Designing a minibinder against an Ig-like domain from Epibacterium ulvae

A proline sits in a helical stretch of the target, an Ig-like domain-containing protein from Epibacterium ulvae. With a nearby leucine and two nonpolar strand residues, it forms an oily patch rimmed by charges. The binder is a helical protein of 93 residues. All structures and binding changes here come from computer prediction, and none is measured in the lab.

Target sequence: MKKLFLATVLVISSVAAAQSETYRCKFHDPGRYNTIPKEVLVKVAPNNAGAEVVDPILLSERQAPKAARFVDNNSKLLRVRWRVDGATFRGGAKSDMDFSMVYRKARNRASITLTIANFDNTDSGTGHCVLE

Starting binder: DDDDDDDRLRRAFERLFDRYMDQIARVMRSSSSDRLLIRVIESARALVIAYIRYVDIDGRGRRFDDDDDDDRRRLRELERRLDELERELRRRQ

The two are predicted to dock like this:
């Protein structure tokens, strides 16, 4: 009886540990084209069920929070991809910005890349994250 | 000196932006309600726009057509808005 109840409690405790994680990532270099956000917030749902992203570009375009188009969060990596739709550039031009971030947890190192539609340009940066 | 004043103003915007991001992170971590998060985001949207234009557009952190007195007035206004946001968020706890 007591051993059966202990096993039940352990199973329930394992299920109850499934919570969202919020990562705050900071990038030091704005990139070649000054398009890498200084900070990115990522809230990842349990079991890779989804993620929400907030960054300064999403904020200024009134698109925050943004659902990630891809998320993979495991013990070694966090990968996240998101898009800013129709972002406004200098001169009034509008184009989509596709971001991809990889956070390597053991080394506390994040990489971010940007592809801008219609410009054949990429930008990139590196940084670090903390779990909030 | 103009360079010293620009650096001081830039760092003031950066500190205010960091405080704003702190509040967004707190709401993201503790709340599943998009309504509160949207309200937080909109409460200081002008700060985000000013910061992006000041630090991100050309690598030097300054927009053409701004003068120092207008930027200082804008900074004080945005700080007041963020202070009010922080007080409101504390009341909701």
């Amino acid at each position: 009886m007591k051993k059966l109840f202990l096993a039940t409690v352990l199973v329930i405790s394992s299920v109850a540990a499934a919570q969202s994680e919020t990562y705050r990532c900071k990038f030091h270099d704005p990139g070649r084209y000054n398009t890498i956000p200084k900070e990115v917030l990522v809230k990842v749902a349990p079991n890779n069920a989804g993620a929400e992203v907030v960054d300064p570009i999403l904020l200024s375009e009134r698109q925050a929070p943004k659902a990630a188009r891809f998320v993979d969060n495991n013990s070694k990596l966090l990968r996240v991809r998101w898009r800013v739709d129709g972002a406004t550039f200098r001169g009034g031009a509008k184009s989509d910005m596709d971001f991809s971030m990889v956070y390597r947890k053991a080394r506390n190192r994040a990489s971010i890349t940007l592809t801008i539609a219609n410009f054949d340009n990429t930008d990139s940066g590196t940084g670090h994250c903390v779990l909030e | 000196d103009d360079d010293d004043d620009d650096d001081r103003l830039r760092r003031a915007f950066e500190r205010l932006f960091d405080r704003y991001m702190d509040q967004i992170a707190r709401v993201m971590r503790s709340s599943s309600s998009d309504r509160l998060l949207i309200r937080v985001i909109e409460s200081a949207r002008a700060l985000v726009i000013a910061y992006i234009r000041y630090v991100d557009i050309d690598g030097r952190g300054r927009r053409f057509d701004d003068d120092d007195d207008d930027d200082r007035r804008r900074l004080r206004e945005l700080e007041r808005r963020l202070d009010e946001l922080e007080r409101e968020l504390r009341r909701r706890q």

The patch consists of the target's Pro56, Leu59, Leu41 and Val54, and the binder covers it with its first two helices. Each variant is made from the running best, initially the starting binder, and compared with it. Mutated residues always belong to the binder, and the partners they touch belong to the target.

E14I+I24F+L37I changes a glutamate paired with Lys38, an isoleucine lying on Leu41, Val54 and Leu59, and a leucine against Pro65. The variant is predicted to bind much more weakly. It has no reliable pose, though the lost charge pair and a ring crowding the patch are both plausible causes.

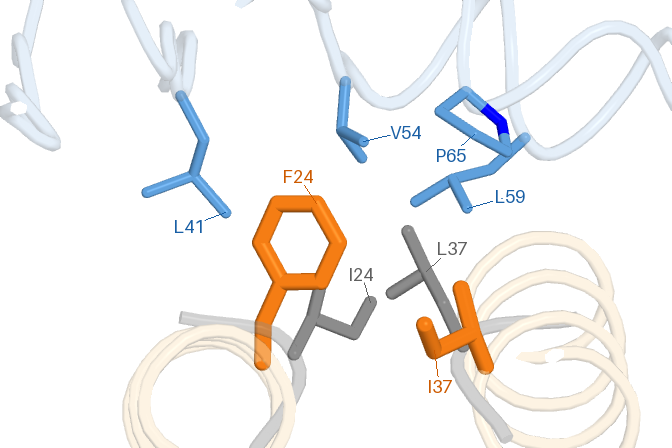
I24F and L37I laid onto the earlier pose, with old side chains gray, new ones orange, and the target's Leu41, Val54, Leu59 and Pro65 blue. The close-ups each come from a single predicted structure, whose polar contacts are dashed; the discussion ignores those that don't recur across predictions.

M28W+S31Y+V48F+I52Y introduces aromatics on both helices and the loop between them. Met28 rests on Leu41, Lys43 and Val54, Ser31 grazes Lys43, Val48 covers Pro56 and Leu59, and Ile52 meets Pro56. The combination is predicted to be damaging. Its placement is uncertain, perhaps because so much bulk holds the surfaces apart.

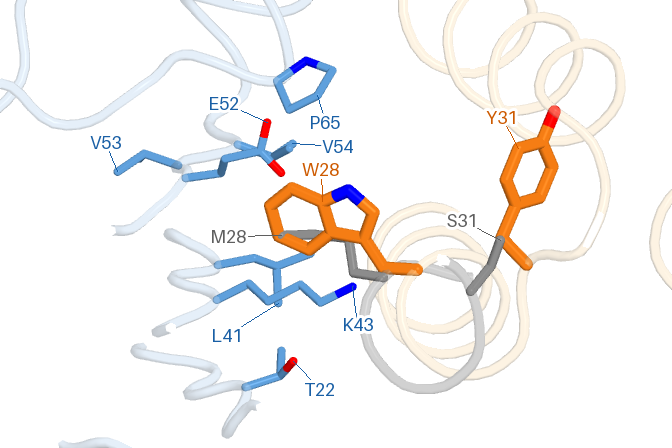
M28W and S31Y near the target's Leu41, Lys43 and Val54.

In F17Y+Q23E+D71Y+D83E, only Phe17 has steady partners, Glu39 and Pro56. Predicted binding is weaker, and the model settles on no clear pose. The added hydroxyl is the natural suspect, although the other mutations could act through the fold.

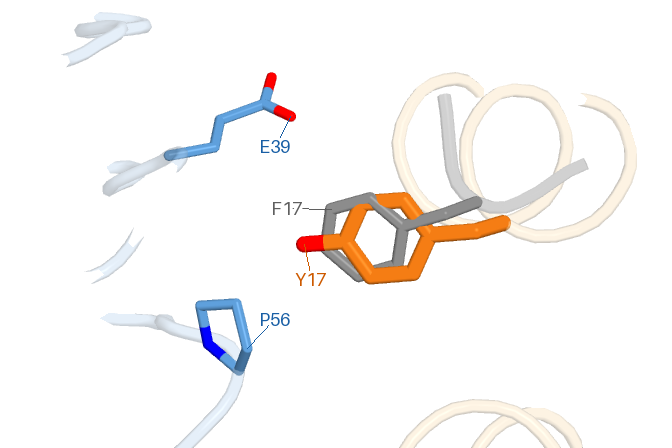
F17Y beside the target's Glu39 and Pro56.

F17V+A25Q+I49L+I57L alters the same phenylalanine, an alanine against Leu41 and Glu132, an isoleucine on Ser60, and another that brushes Asn34. This set is predicted to be very damaging. No dependable pose emerges; valine may cover too little of the proline, or glutamine may overfill the alanine's space.

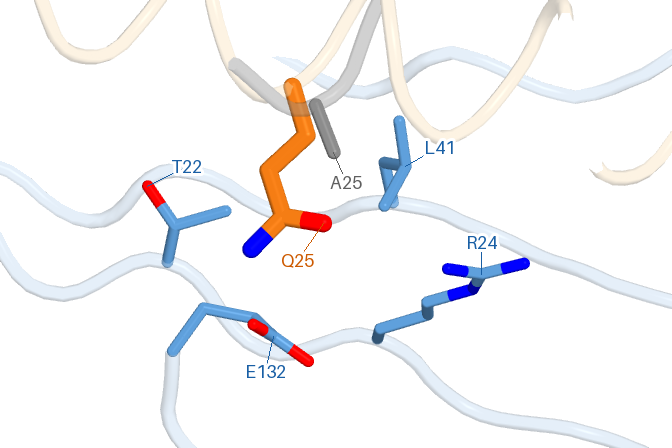
A25Q among the target's Thr22, Arg24, Leu41 and Glu132.

Next comes M21F+Q23A+S31D+I41L. Met21 lies on Glu39 and Leu41, Gln23 has no steady partner, Ser31 skims Lys43, and Ile41 meets Leu59 and Ala64. The variant is predicted to bind more tightly and becomes the running best. Phe21 keeps the methionine's partners and also reaches Asp55, Pro56 and Leu59. In the loop, Asp31 forms a salt bridge with Lys43, while the binder's new Leu41 adds Val54. Fuller burial of the patch probably helps, but the mutations share the credit.

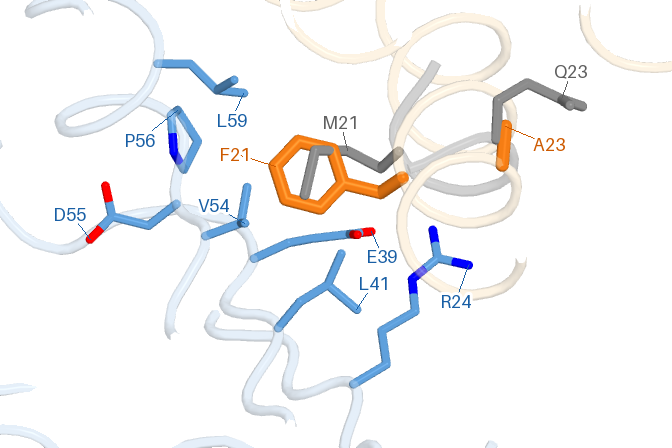
M21F and Q23A, with the target's Glu39, Leu41, Asp55, Pro56 and Leu59.

D18R+L41S reverses the charge of an aspartate that pairs with Arg24 near Glu39, and shortens the binder's leucine over Val54, Leu59 and Ala64. Much weaker binding is predicted. With no trustworthy pose, I can only infer that arginine repels Arg24 or that serine leaves the patch poorly covered.

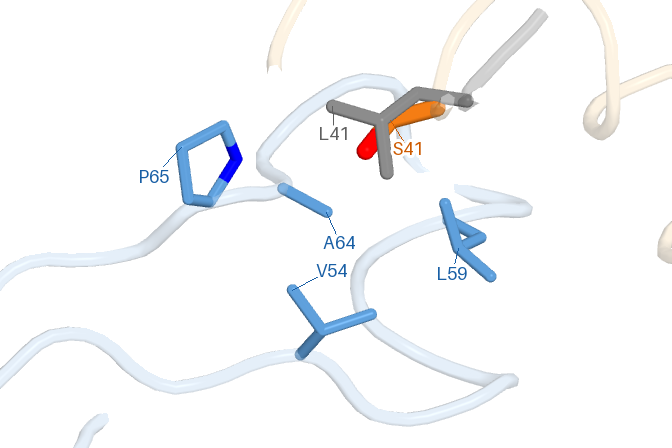
L41S facing the target's Val54, Leu59, Ala64 and Pro65.

I24F+M28W enlarges two residues that both lie on Leu41 and Val54, with Met28 also hydrogen bonding to Lys43 through backbone. The pair is predicted to be severely damaging and cannot be placed with confidence. Both mutations appeared in earlier setbacks, suggesting little room for rings over these strands.

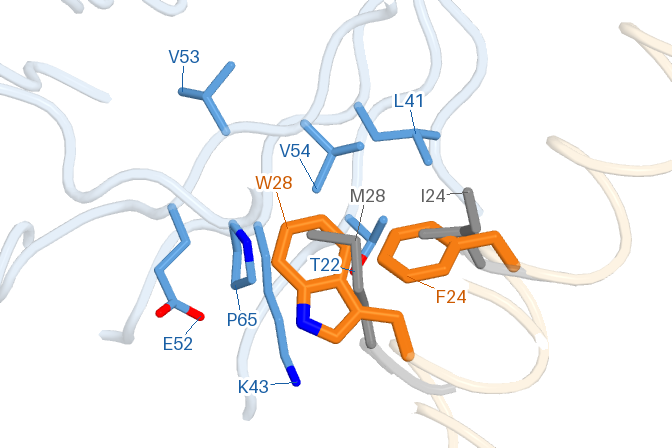
M28W and I24F over the target's Leu41, Lys43 and Val54.

A25G+M28Y removes the methyl group touching Leu41 and Glu132 and again replaces that methionine. This variant is predicted to bind more weakly. Gly25 hardly reaches its partners, and Tyr28 keeps Lys43 and Val54 but loses Leu41 and the hydrogen bond. The binder's Asp31 and Arg29 also let go of Lys43 and Thr22, respectively. Packing over the target's Leu41 seems to suffer, and glycine may loosen the helix.

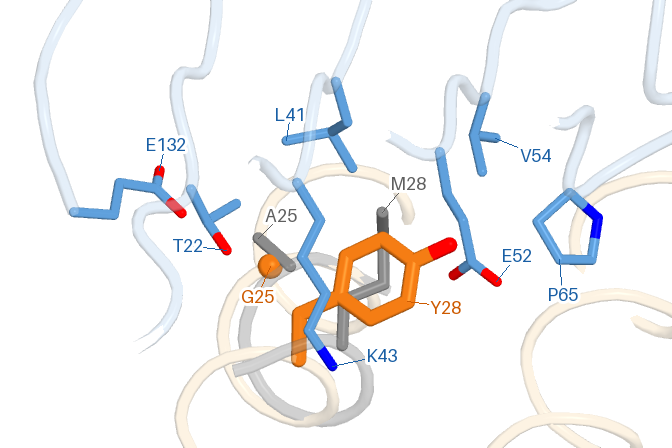
M28Y and A25G around the target's Leu41, Lys43, Val54 and Glu132.

E14N+F21M changes a glutamate that now only grazes Lys38 and returns the ring spanning the patch to methionine. The predicted loss of binding is large. Asn14 gains a hydrogen bond to Lys38, but Met21 falls short of Asp55, Pro56 and Leu59. On the binder's second helix, Leu41 picks up Pro65, while Ala44 and Arg45 lose the target's Leu59. The ring probably helps seat both helices, though the lost charge at 14 may contribute.

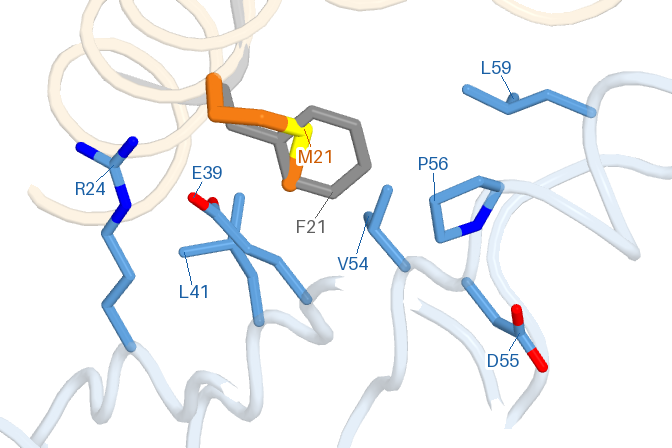
F21M opposite the target's Glu39, Leu41, Asp55, Pro56 and Leu59.

D22Q+A25M+R29F reworks the edge facing Glu132. Asp22 sits near that like charge, Ala25 touches it and Leu41, and Arg29 lies on it and Thr22. The changes are predicted to be highly damaging, and the pose becomes indefinite. As with glutamine, a long side chain at 25 may not fit.

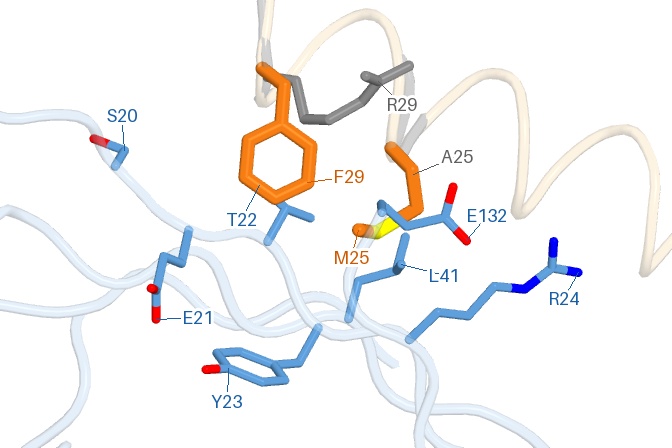
A25M and R29F laid onto the earlier pose, near the target's Thr22, Leu41 and Glu132.

E14D+F21R+V48Y shortens the acid near Lys38, replaces the central ring, and enlarges the valine on Pro56 and Leu59. Binding is predicted to be far weaker, with no convincing pose. Burying arginine in the nonpolar patch is likely to be costly, and tyrosine may add crowding.

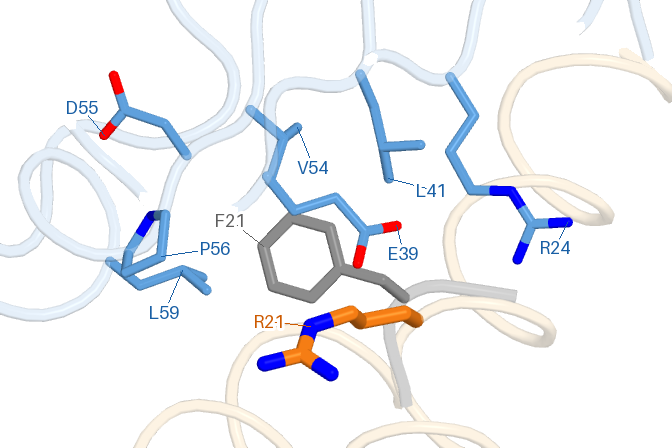
F21R against the target's Glu39, Leu41, Pro56 and Leu59.

F21S+R29I+R45M changes that ring, the arginine on Thr22 and Glu132, and Arg45, which lies along Arg62 and hydrogen bonds to the backbone of Leu59 and Ser60. This too is predicted to be very damaging. The pose is unresolved, but serine cannot fill the ring's space, and a methionine side chain cannot donate those bonds.

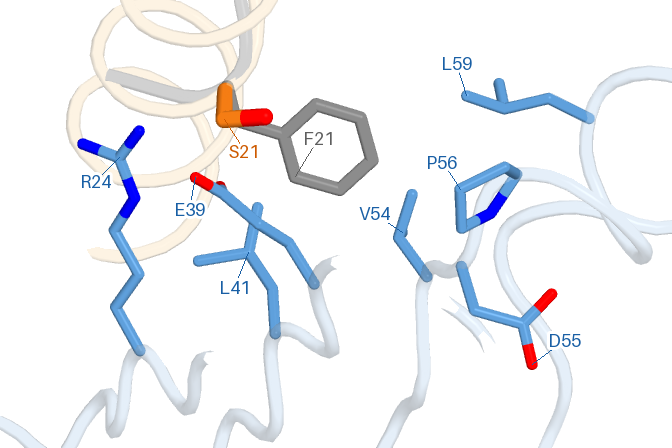
F21S laid onto the earlier pose, with the target's Glu39, Leu41, Pro56 and Leu59.

E14D+I52F involves the glutamate skimming Lys38 and an isoleucine that by now has no steady partner. The pair is predicted to be advantageous and is carried forward as the running best. Asp14 still only brushes Lys38, whereas Phe52 settles on Pro56 and Ser60. The ring's longer reach is the likelier explanation, although it is not tested alone.

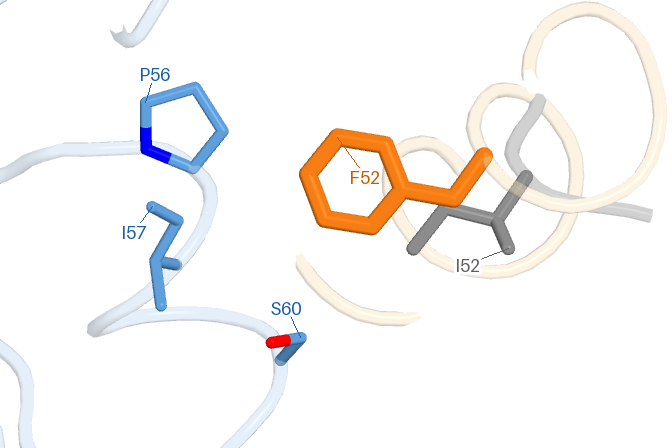
I52F beside the target's Pro56, Ile57 and Ser60.

R29E+E42L+F52Y alters the arginine on Thr22 and Glu132, a glutamate paired with Arg62, and the new ring on Pro56 and Ser60. The variant is predicted to bind much more weakly. The pose shifts, Leu42 scarcely meets Arg62, Tyr52 keeps only Pro56, and the binder's Asp31 parts from Lys43. Glu29 retains its partners, but now sets an acid against Glu132. Poorer charge matching probably accounts for part of the loss.

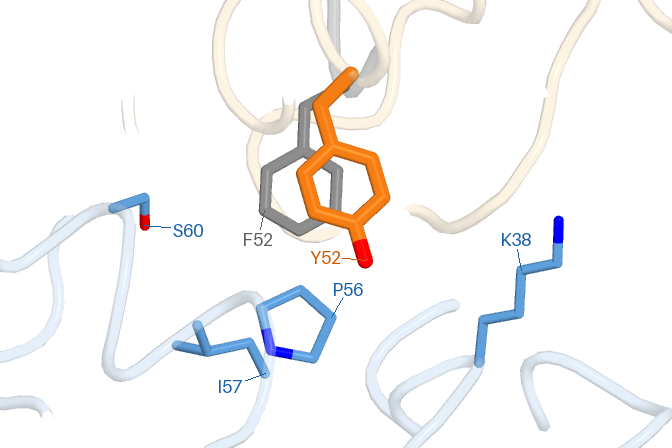
F52Y near the target's Lys38, Pro56, Ile57 and Ser60.

In D14T+D31E+L41A+V48R, Asp14 grazes Lys38, Asp31 pairs with Lys43, the binder's Leu41 covers Val54 and Leu59, and Val48 covers Pro56 and Leu59. Heavy damage to binding is predicted, and no firm pose is found. A cavity at 41 and a buried charge at 48 could each disrupt the packing around the target's Leu59.

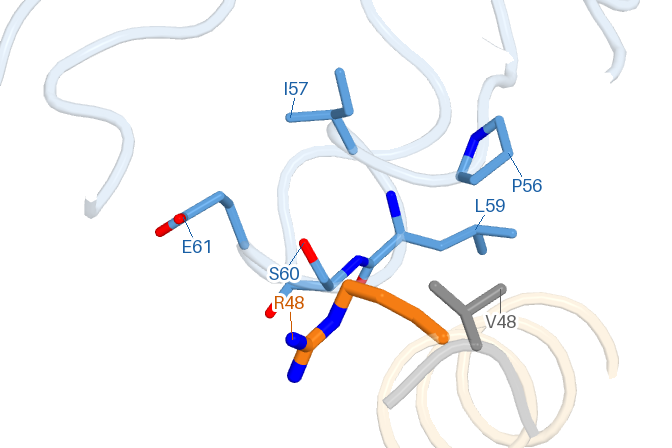
V48R laid onto the earlier pose, by the target's Pro56, Leu59 and Ser60.

F17Y+V48A changes two residues on Pro56; Phe17 also touches Lys38 and Glu39, and Val48 touches Leu59. Predicted binding is much weaker. Tyr17 keeps only Pro56, Ala48 makes just glancing contacts, and the binder's Arg45 loses its hydrogen bond to Leu59. The binder's Asp14 gains a salt bridge to Lys38 and its Phe52 reaches Ile57, but these apparently cannot offset thinner packing at the centre.

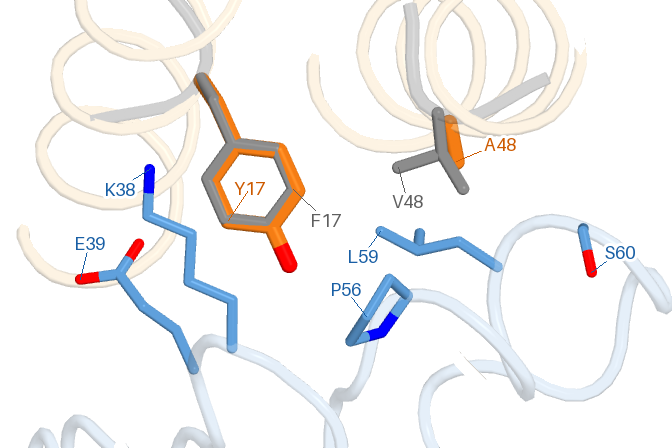
F17Y and V48A around the target's Lys38, Glu39, Pro56 and Leu59.

D5E+D22R+D83E lengthens two acids without steady partners and reverses Asp22, which pairs with Arg24 near Glu132. The set is predicted to be tolerated, with essentially no change, so the running best stays. Arg22 lies against Arg24 despite their like charges. Elsewhere, the binder's Asp14 gains Lys38 and its Phe21 gains Val54, while its Asp18 loses a backbone hydrogen bond to Arg24 and its Met28 loses Leu41. These exchanges may roughly cancel.

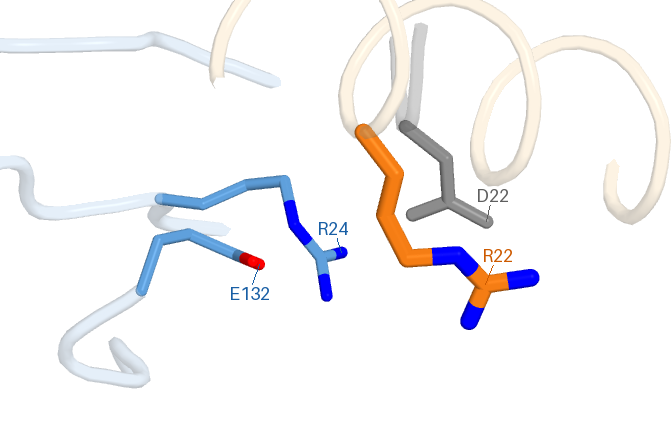
D22R near the target's Arg24 and Glu132.

V27A+I57L+G59A changes two residues with no steady partner and a glycine that brushes Arg90. The variant is predicted to bind more tightly and becomes the running best. None of the new side chains holds a steady target contact. The binder's Asp14 now pairs with Lys38 and its Leu41 regains Ala64, but its Asp31 loses Lys43 and its Arg60 approaches the like-charged Arg90. These contacts do not clearly explain the gain; alanine replacing glycine may steady the second helix.

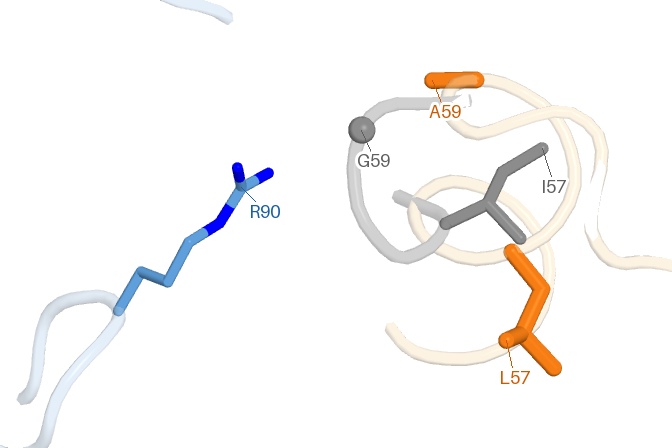
I57L and G59A near the target's Arg90.

That variant is the best overall. It combines M21F+Q23A+S31D+I41L, E14D+I52F and V27A+I57L+G59A, has a confidently modelled interface, and is predicted to bind much more tightly than the start.

Final binder: DDDDDDDRLRRAFDRLFDRYFDAIARAMRSDSSDRLLIRVLESARALVIAYFRYVDLDARGRRFDDDDDDDRRRLRELERRLDELERELRRRQ

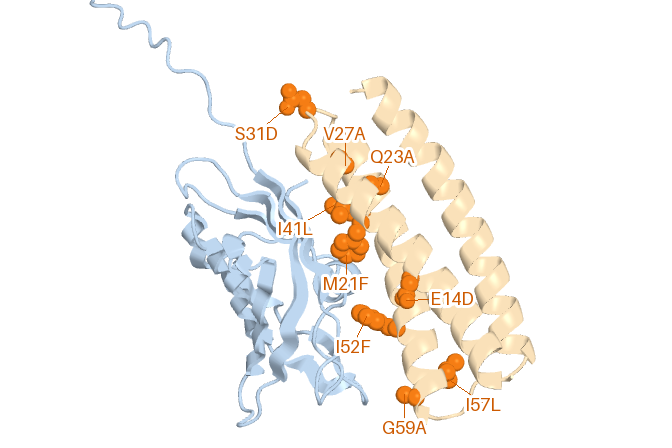
The final complex, with the target pale blue, the binder pale orange, and side chains that differ from the start as orange spheres.

For this target, the predictions favor close nonpolar coverage of its Pro56, Leu59, Leu41 and Val54. On the binder, that means phenylalanine at 21 to span the patch, with phenylalanines at 17 and 52 flanking the proline. Around them, the favored residues are aliphatic or small: Ile24, Ala25, Met28, Leu41 and Val48. At the rim, the best design uses its Arg45 to bind the backbone of the target's Leu59 and Ser60, and acids at 14, 18, 42 and 56 to meet the target's Lys38, Arg24, Arg62 and Arg90, respectively. Binder position 22 appears forgiving of charge.

The predictions argue against rings at binder positions 24, 28 and 48, long side chains at 25, tyrosine at 17 or 52, and small or charged residues in place of the nonpolar ones at 21, 41 and 48. Because every variant combines mutations, each single-position preference remains an inference.